Edits to a minibinder against a Flavobacteriales HMA domain-containing protein

The target was an HMA domain-containing protein from Flavobacteriales.

Target sequence: MKRSIKIQNLKCGGCANTIIIQLSKLDGISEVTVNNETDEVSLNYNSEIEFESAKKKLSVLGYPMIGETNSLPKKAKSFVSCAVGRMSK

Starting binder: SKEKEEELERETQYASDRMVAKLREIESLLRKGLFSKGAERFFISEMEMILARQKIVFKEVAGFSDEEAQDLVNQMRNAFLNKMERLKKKYQ

Folding the sequences together gives this model.
Amino acid sequence: MKRSIKIQNLKCGGCANTIIIQLSKLDGISEVTVNNETDEVSLNYNSEIEFESAKKKLSVLGYPMIGETNSLPKKAKSFVSCAVGRMSK
Amino acid sequence: SKEKEEELERETQYASDRMVAKLREIESLLRKGLFSKGAERFFISEMEMILARQKIVFKEVAGFSDEEAQDLVNQMRNAFLNKMERLKKKYQ
Repeated sequence: MKRSIKIQNLKCGGCANTIIIQLSKLDGISEVTVNNETDEVSLNYNSEIEFESAKKKLSVLGYPMIGETNSLPKKAKSFVSCAVGRMSK
Repeated sequence: SKEKEEELERETQYASDRMVAKLREIESLLRKGLFSKGAERFFISEMEMILARQKIVFKEVAGFSDEEAQDLVNQMRNAFLNKMERLKKKYQ
């Protein structure tokens, strides 16, 4: 099953790397891609439970879905996720 | 507030840019065969000074507890150290 999620806080090239690495570690999640032009994360998933886990992981990393709360701590986490991604290249 | 969000973004971007620049310096020295244990200690010290400042930013600007701020800087520290080790292996 395939799905795309529109997220917030996607600002730098390192963000995509962090998202791909961290979501690919989740059970039943594969083929993770990030489109920086549309702010979308695309992935393959085996069940709705695993899809919900991916959404929760995105929120924890600081990339909440469009419409979800985007607090200052969430933005700080996204800045850290981006920095980590830049250094992980 | 908008002002705090902008300050947080600026400070974190600044720290990130400096850390990436330090990794580029490390790579340059490794390519030249000039990356000594003394140089390694120097760059680790520089990283720790950057992160000490960034921890204060997380606490005072973003309102994180000491434990939460420490977790965030540890993530940045681990990313830096892991990259440095990969660079050392690349040019061994």

All structures and binding effects described here were computed, not measured.

1. E9S/S16L/A62Y altered the first two helices of the starting binder. Glu9 had formed a salt bridge with target Lys11 and touched Phe79, Ser16 had met target Ala83 and hydrogen-bonded to Arg86, and Ala62 had grazed target Leu72, Pro73 and Ala76. The mutant scored far below the starting binder, which remained the current lead. It could not be placed reliably on the target, so no single edit could be blamed.

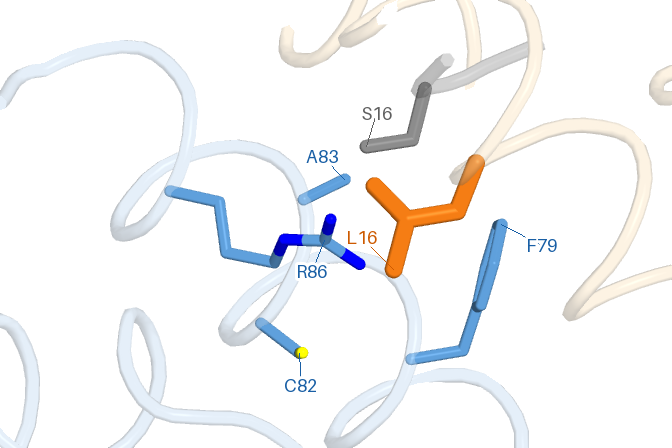
S16L is shown near target Phe79, Ala83 and Arg86, with the old side chain gray, the new one orange and target residues blue. The close-ups each come from a single predicted structure, whose polar contacts are dashed; the discussion ignores those that don't recur across predictions.

2. L8Y/L72M replaced two binder leucines: Leu8 in helix 1 had rested against target Leu72, Ala76 and Phe79, and Leu72 in helix 3 against target Val80. The pair was predicted to be harmful. Tyr8 hydrogen-bonded to the target backbone at Lys75 and Ala76 but left Phe79, while Met72 added target Ala76. The salt bridge to target Lys75 passed from binder Glu5 to Glu9, suggesting that the larger ring had shifted helix 1.

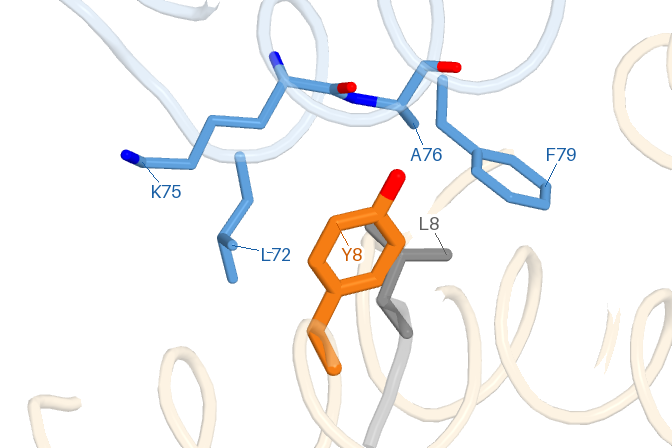
L8Y is shown with target Leu72, Lys75, Ala76 and Phe79.

3. L8V/T12V shortened binder Leu8 and removed the hydroxyl of Thr12, both neighbours of target Phe79. The edits were predicted to be harmless but offered no gain and were not kept. Both valines touched Phe79, although position 8 lost target Leu72 and Ala76. Covering the aromatic ring may have mattered more than reaching those two residues.

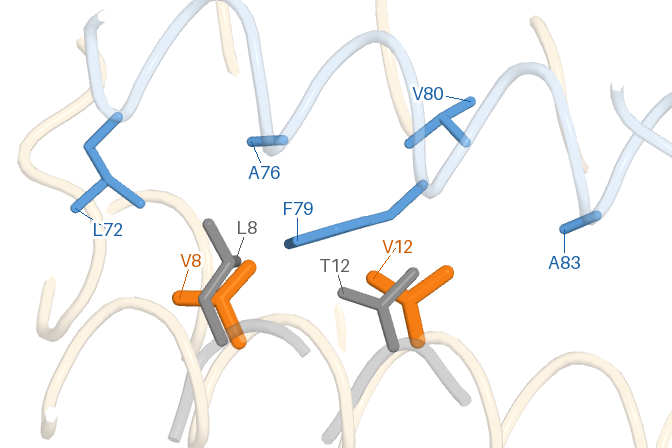
L8V/T12V is shown with target Leu72, Ala76 and Phe79.

4. S16G/F64M/S65P removed the binder serine facing target Ala83 and Arg86 and changed the loop after helix 2. There, Phe64 had covered target Pro73 and Ala76, while Ser65 had no lasting contact. The mutant scored about level with the current lead and was set aside. Gly16 made little contact and Met64 kept only Pro73. New contacts, from binder Lys4 and Ala62 to target Leu72 and from binder Thr12 to target Val80, may have compensated.

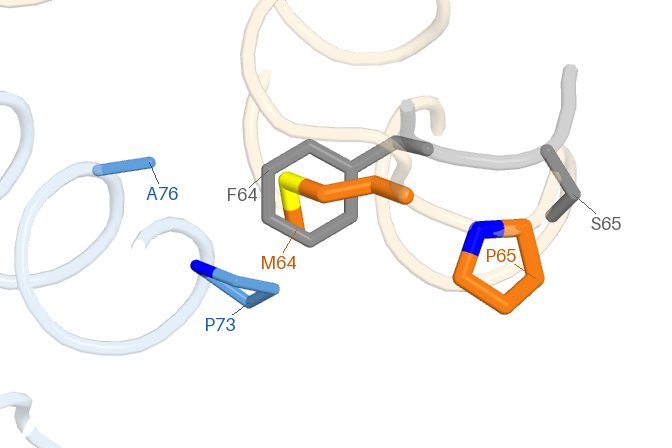
F64M/S65P is shown beside target Pro73 and Ala76.

5. E5K/L8V shortened Leu8 again and reversed the charge of binder Glu5, which had touched target Leu72 and formed a salt bridge with Lys75. By the model, this mutant was less likely to bind. Lys5 stayed against both target residues, but the salt bridge was gone. Since L8V had been tolerated in mutant 3, the likelier cause was the pairing of two positive charges.

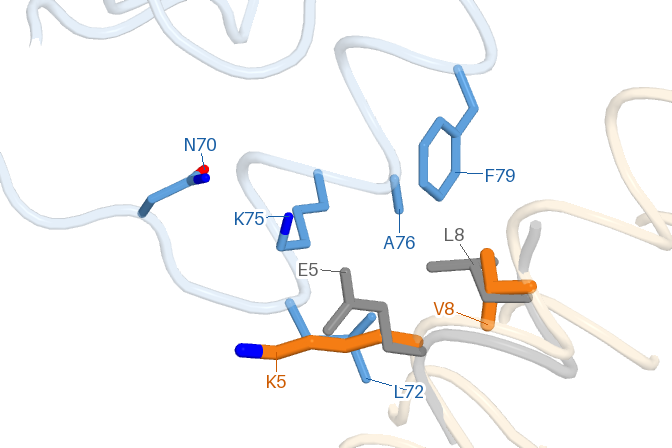
E5K/L8V is shown with target Leu72, Lys75, Ala76 and Phe79.

6. V20L/L81I lengthened Val20, which lay against target Arg86 from helix 1, and changed Leu81, a helix 3 residue with no steady target contact. The mutant scored above the current lead and replaced it. Leu20 reached target Met87 as well as Arg86, whereas Ile81 stayed out of the interface. Added nonpolar contact with the methionine was the probable benefit, although the edits were not tested separately.

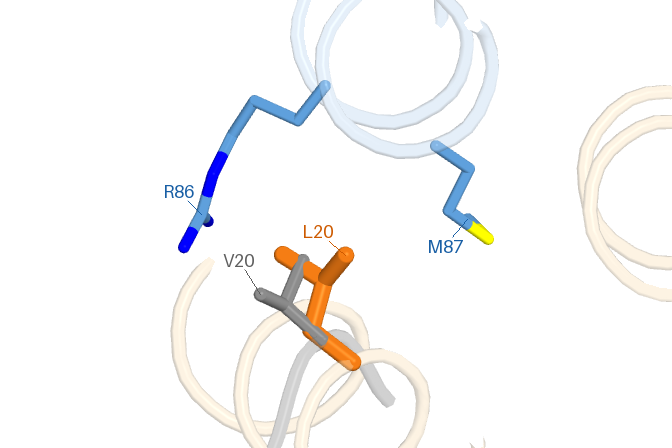
V20L is shown next to target Arg86 and Met87.

7. Q13E/K37E introduced two glutamates. Gln13 in helix 1 had only brushed target Arg86, and Lys37 in helix 2 had no regular partner on the target. The model rated this mutant more likely to bind, and it became the current lead. The contacts were unchanged and did not explain the gain. A more negative binder may have better suited a target site rich in lysine and arginine.

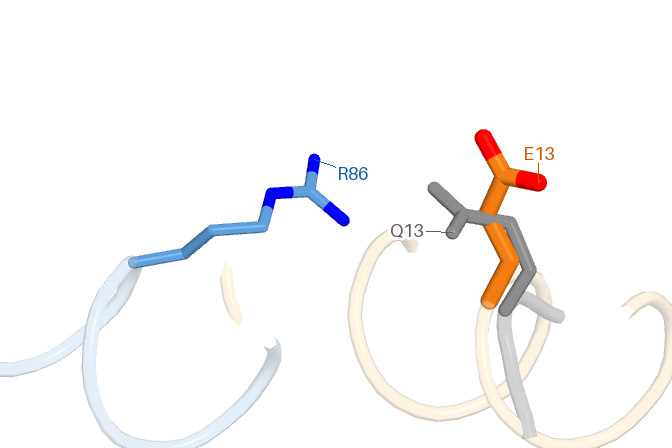
Q13E is shown near target Arg86.

8. E13A/Y14E/L20V changed three helix 1 residues. Glu13 had skimmed target Arg86, Tyr14 had lain outside the interface, and Leu20 had covered target Arg86 and Met87. Together the edits were predicted to be very harmful. Val20 lost Met87, while Ala13 and Glu14 gained no contacts. Undoing parts of both earlier gains plausibly contributed, and losing the tyrosine may also have affected the binder's own fold.

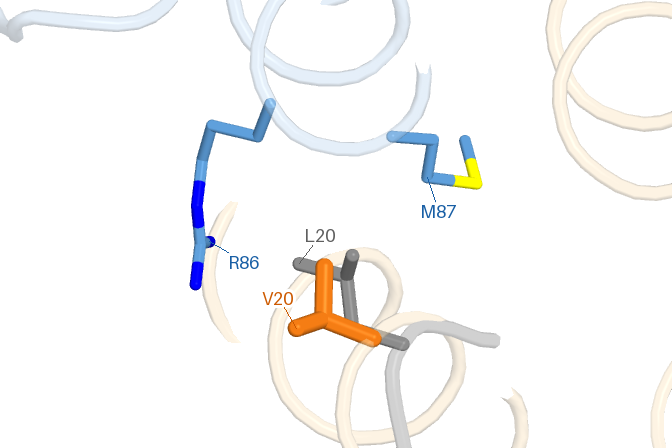
L20V is shown with target Arg86 and Met87.

9. L8F/D17G/F58L enlarged binder Leu8 beside target Leu72, Ala76 and Phe79, replaced Asp17, the salt-bridge partner of target Arg86, and trimmed Phe58, which met target Val80 from helix 2. The result scored below the current lead. Phe8 kept the same partners, but Gly17 lost the bridge and Leu58 scarcely reached Val80. The missing charge pair, along with glycine's tendency to loosen helices, offered a reasonable explanation.

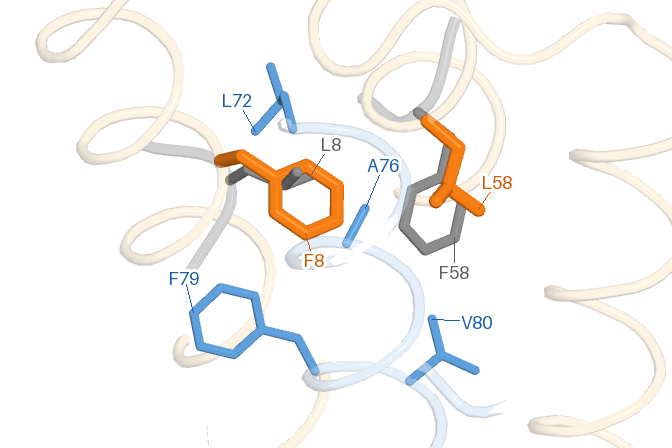
L8F/F58L is shown with target Leu72, Ala76, Phe79 and Val80.

10. D17E/L20W enlarged two binder residues around target Arg86: Asp17, which paired with its charge, and Leu20, which also touched target Met87. Binding became less likely, by the model. Both new residues kept those contacts, but binder Ser16 lost target Ala83 and its hydrogen bond to Arg86, and binder Phe80 lost target Met87. The bulky tryptophan may have pushed these neighbouring pairs apart.

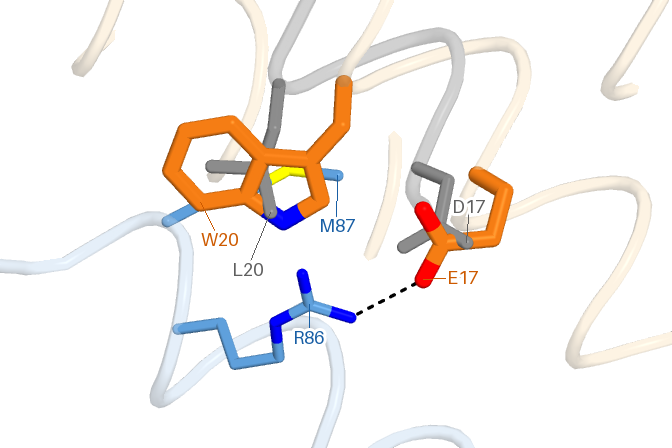
D17E/L20W is shown beside target Arg86 and Met87.

11. E5N/A79L neutralized binder Glu5, the partner of target Lys75, and enlarged Ala79, whose methyl group sat against target Val84 and Met87 from helix 3. This mutant scored far below the current lead. No dependable complex was predicted. Either the removal of a salt bridge or crowding at the alanine's position could have been responsible.

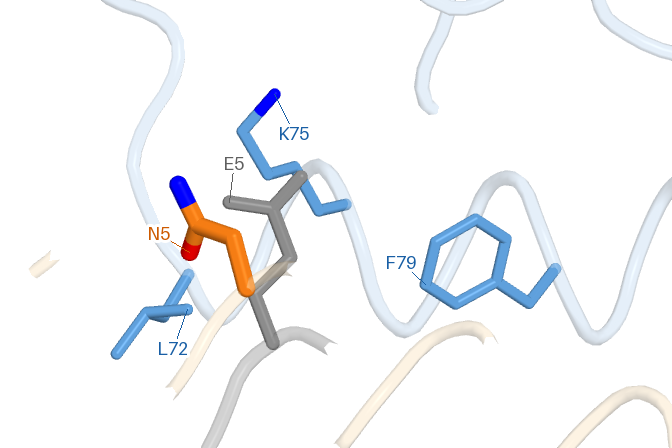
E5N is shown with target Leu72, Lys75 and Phe79.

12. E11D/F58L/Q75K made one edit in each binder helix. Glu11 had no steady target contact, while Phe58 and Gln75 had both touched target Val80. The combination was predicted to be helpful and became the current lead. Leu58 held Val80, and binder Lys75 only grazed target Val84. Binder Lys4 gained target Leu72 and binder Phe64 gained target Lys77, while binder Leu8 lost target Ala76. A small resettling of the interface may have helped, but no edit could be credited alone.

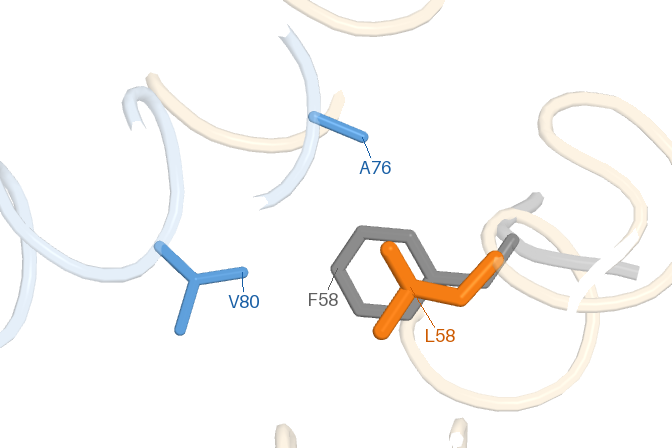
F58L is shown near target Ala76 and Val80.

13. L20Y/M76R replaced binder Leu20, over target Arg86 and Met87, and Met76, which met target Val80 from helix 3. By the model, the mutant was much less likely to bind. Tyr20 hydrogen-bonded to the target backbone at Arg86 and Met87, and Arg76 still touched Val80, but binder Ser16 and Asp17 lost their polar links to target Arg86. A large ring disturbing those links and a charge placed against a nonpolar patch were both plausible causes.

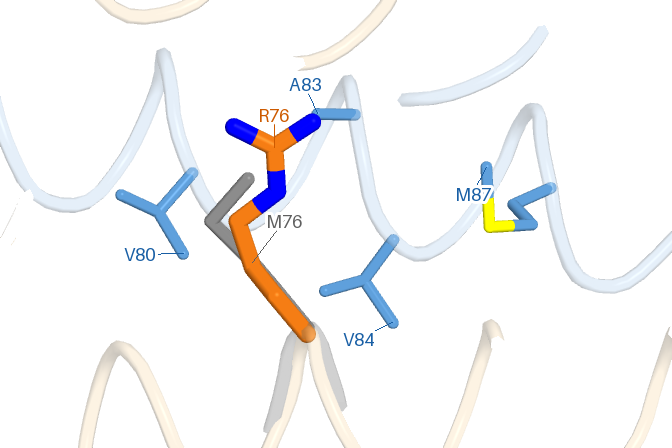
M76R is shown with target Val80, Ala83, Val84 and Met87.

14. E9D/L20I/A79L shortened binder Glu9, which had reached target Lys11 and Phe79, and altered Leu20 and Ala79, both in contact with target Met87. The set was predicted to be severely harmful. The binder again had no reliable position on the target. The only edit shared with mutant 11 was A79L, and the other two were chemically mild, which suggested a lack of room at position 79.

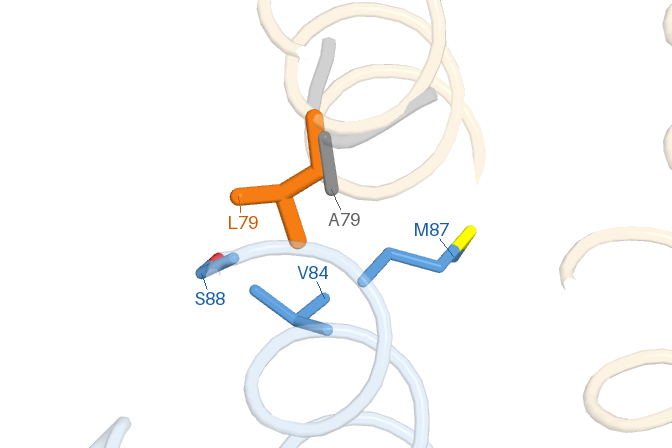
A79L is shown laid onto the earlier design's pose, with target Val84, Met87 and Ser88.

15. L20Q/L72I put a polar amide in place of binder Leu20, beside target Arg86 and Met87, and moved the branch point of binder Leu72, beside target Val80. The mutant scored below the current lead. Gln20 kept Arg86 but not Met87, consistent with a preference for a nonpolar residue there. Ile72 retained Val80, although binder Leu58 lost it and binder Ser16 lost its hydrogen bond.

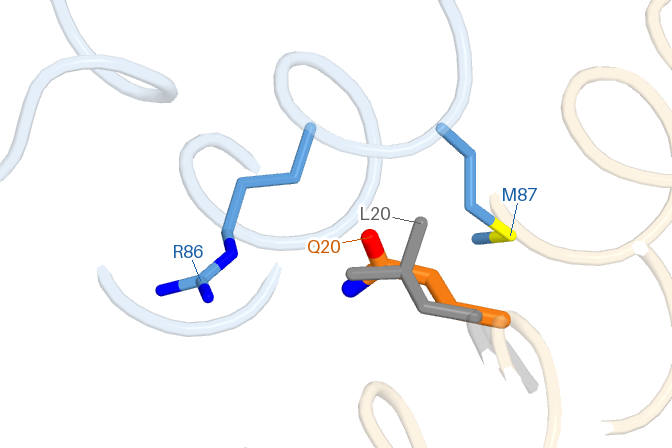
L20Q is shown next to target Arg86 and Met87.

16. T12Y/R86Y placed tyrosines at binder Thr12, which had touched target Phe79, and binder Arg86 in helix 3, which had hydrogen-bonded to the target backbone at Met87, Ser88 and Lys89. The model judged binding less likely. Tyr12 gained no new partner, and Tyr86 merely brushed Lys89. Tyrosine probably could not replace the several hydrogen bonds that arginine donated to the end of the target chain.

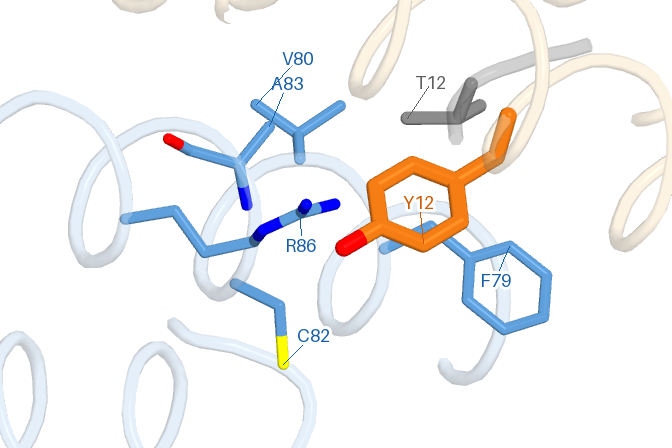
T12Y is shown with target Phe79, Val80 and Ala83.

17. L72Q/A79Y changed two residues in the binder's helix 3: Leu72, against target Val80, and Ala79, against target Val84 and Met87. It scored far below the current lead. Gln72 still met Val80, while Tyr79 touched target Val84 and Ser88 but not Met87. Binder Leu23 and Phe80 also lost Met87, and binder Leu58 lost Val80. As with mutants 11 and 14, a larger residue at position 79 seemed to prevent a close fit.

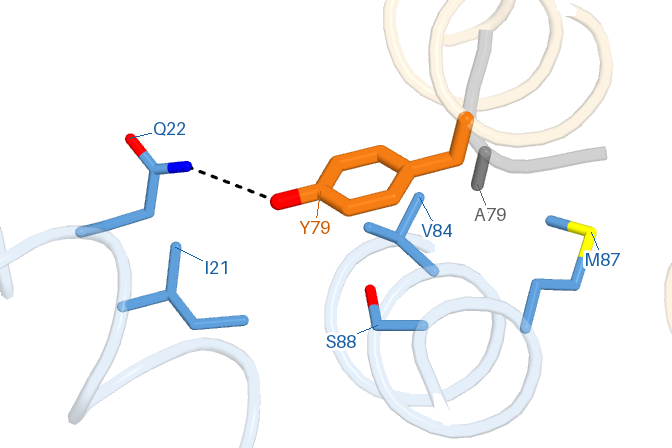
A79Y is shown with target Val84, Met87 and Ser88.

18. E67D/D71E exchanged two acidic residues in helix 3, neither in steady contact with the target. The swap was predicted to be harmless, without improving on the current lead, and was not kept. Both new residues stayed off the interface and preserved the charge, which probably explained the lack of effect.

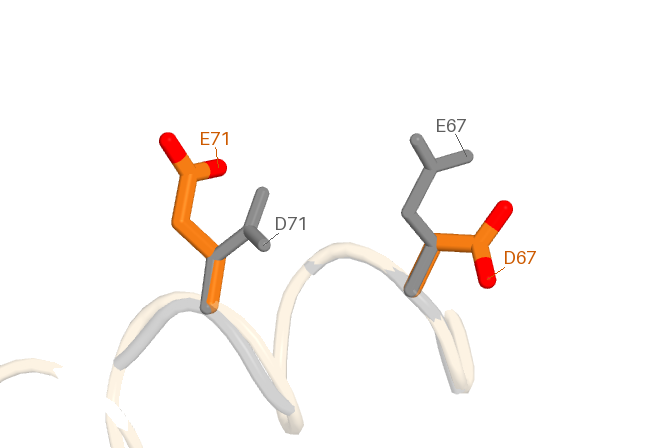
E67D/D71E is shown with no target residue close enough to be drawn.

The best design was mutant 12, which carried E11D/Q13E/V20L/K37E/F58L/Q75K/L81I, accumulated from mutants 6, 7 and 12. It scored far above the starting binder, and its interface was predicted with confidence.

Final binder: SKEKEEELERDTEYASDRMLAKLREIESLLRKGLFSEGAERFFISEMEMILARQKIVLKEVAGFSDEEAQDLVNKMRNAFINKMERLKKKYQ

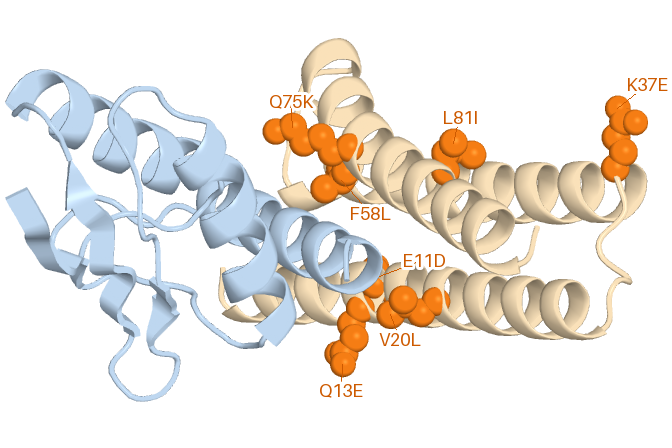
The final complex is shown with the target pale blue, the binder pale orange and the side chains that differ from the start as orange spheres.

The predictions favored a nonpolar surface fitted closely to the target helix running from Leu72 to Ser88. Binder Leu8 and Thr12 covered target Phe79, with valine tolerated at both, and binder Phe64 covered target Pro73, Ala76 and Lys77. Binder Leu58, Leu72 and Met76 surrounded target Val80. Binder Met19, Leu20, Leu23, Ala79 and Phe80 enclosed target Met87, where the clearest preferences were for a medium-sized leucine at position 20 and a small alanine at position 79.

Around this core, the predictions favored acidic side chains facing the target's positive charges: binder Glu5 with target Lys75, Glu9 with target Lys11, and Asp17 with target Arg86. Binder Ser16 added a hydrogen bond to that arginine, though one mutant tolerated its loss, and binder Lys83 and Arg86 held the target's terminal backbone. The edits to avoid, inferred from mutants that each carried several, were added bulk at position 79, aromatic rings at 8 or 20, a shorter or polar residue at 20, a positive charge at 76, and removal of the salt bridges or of binder Arg86.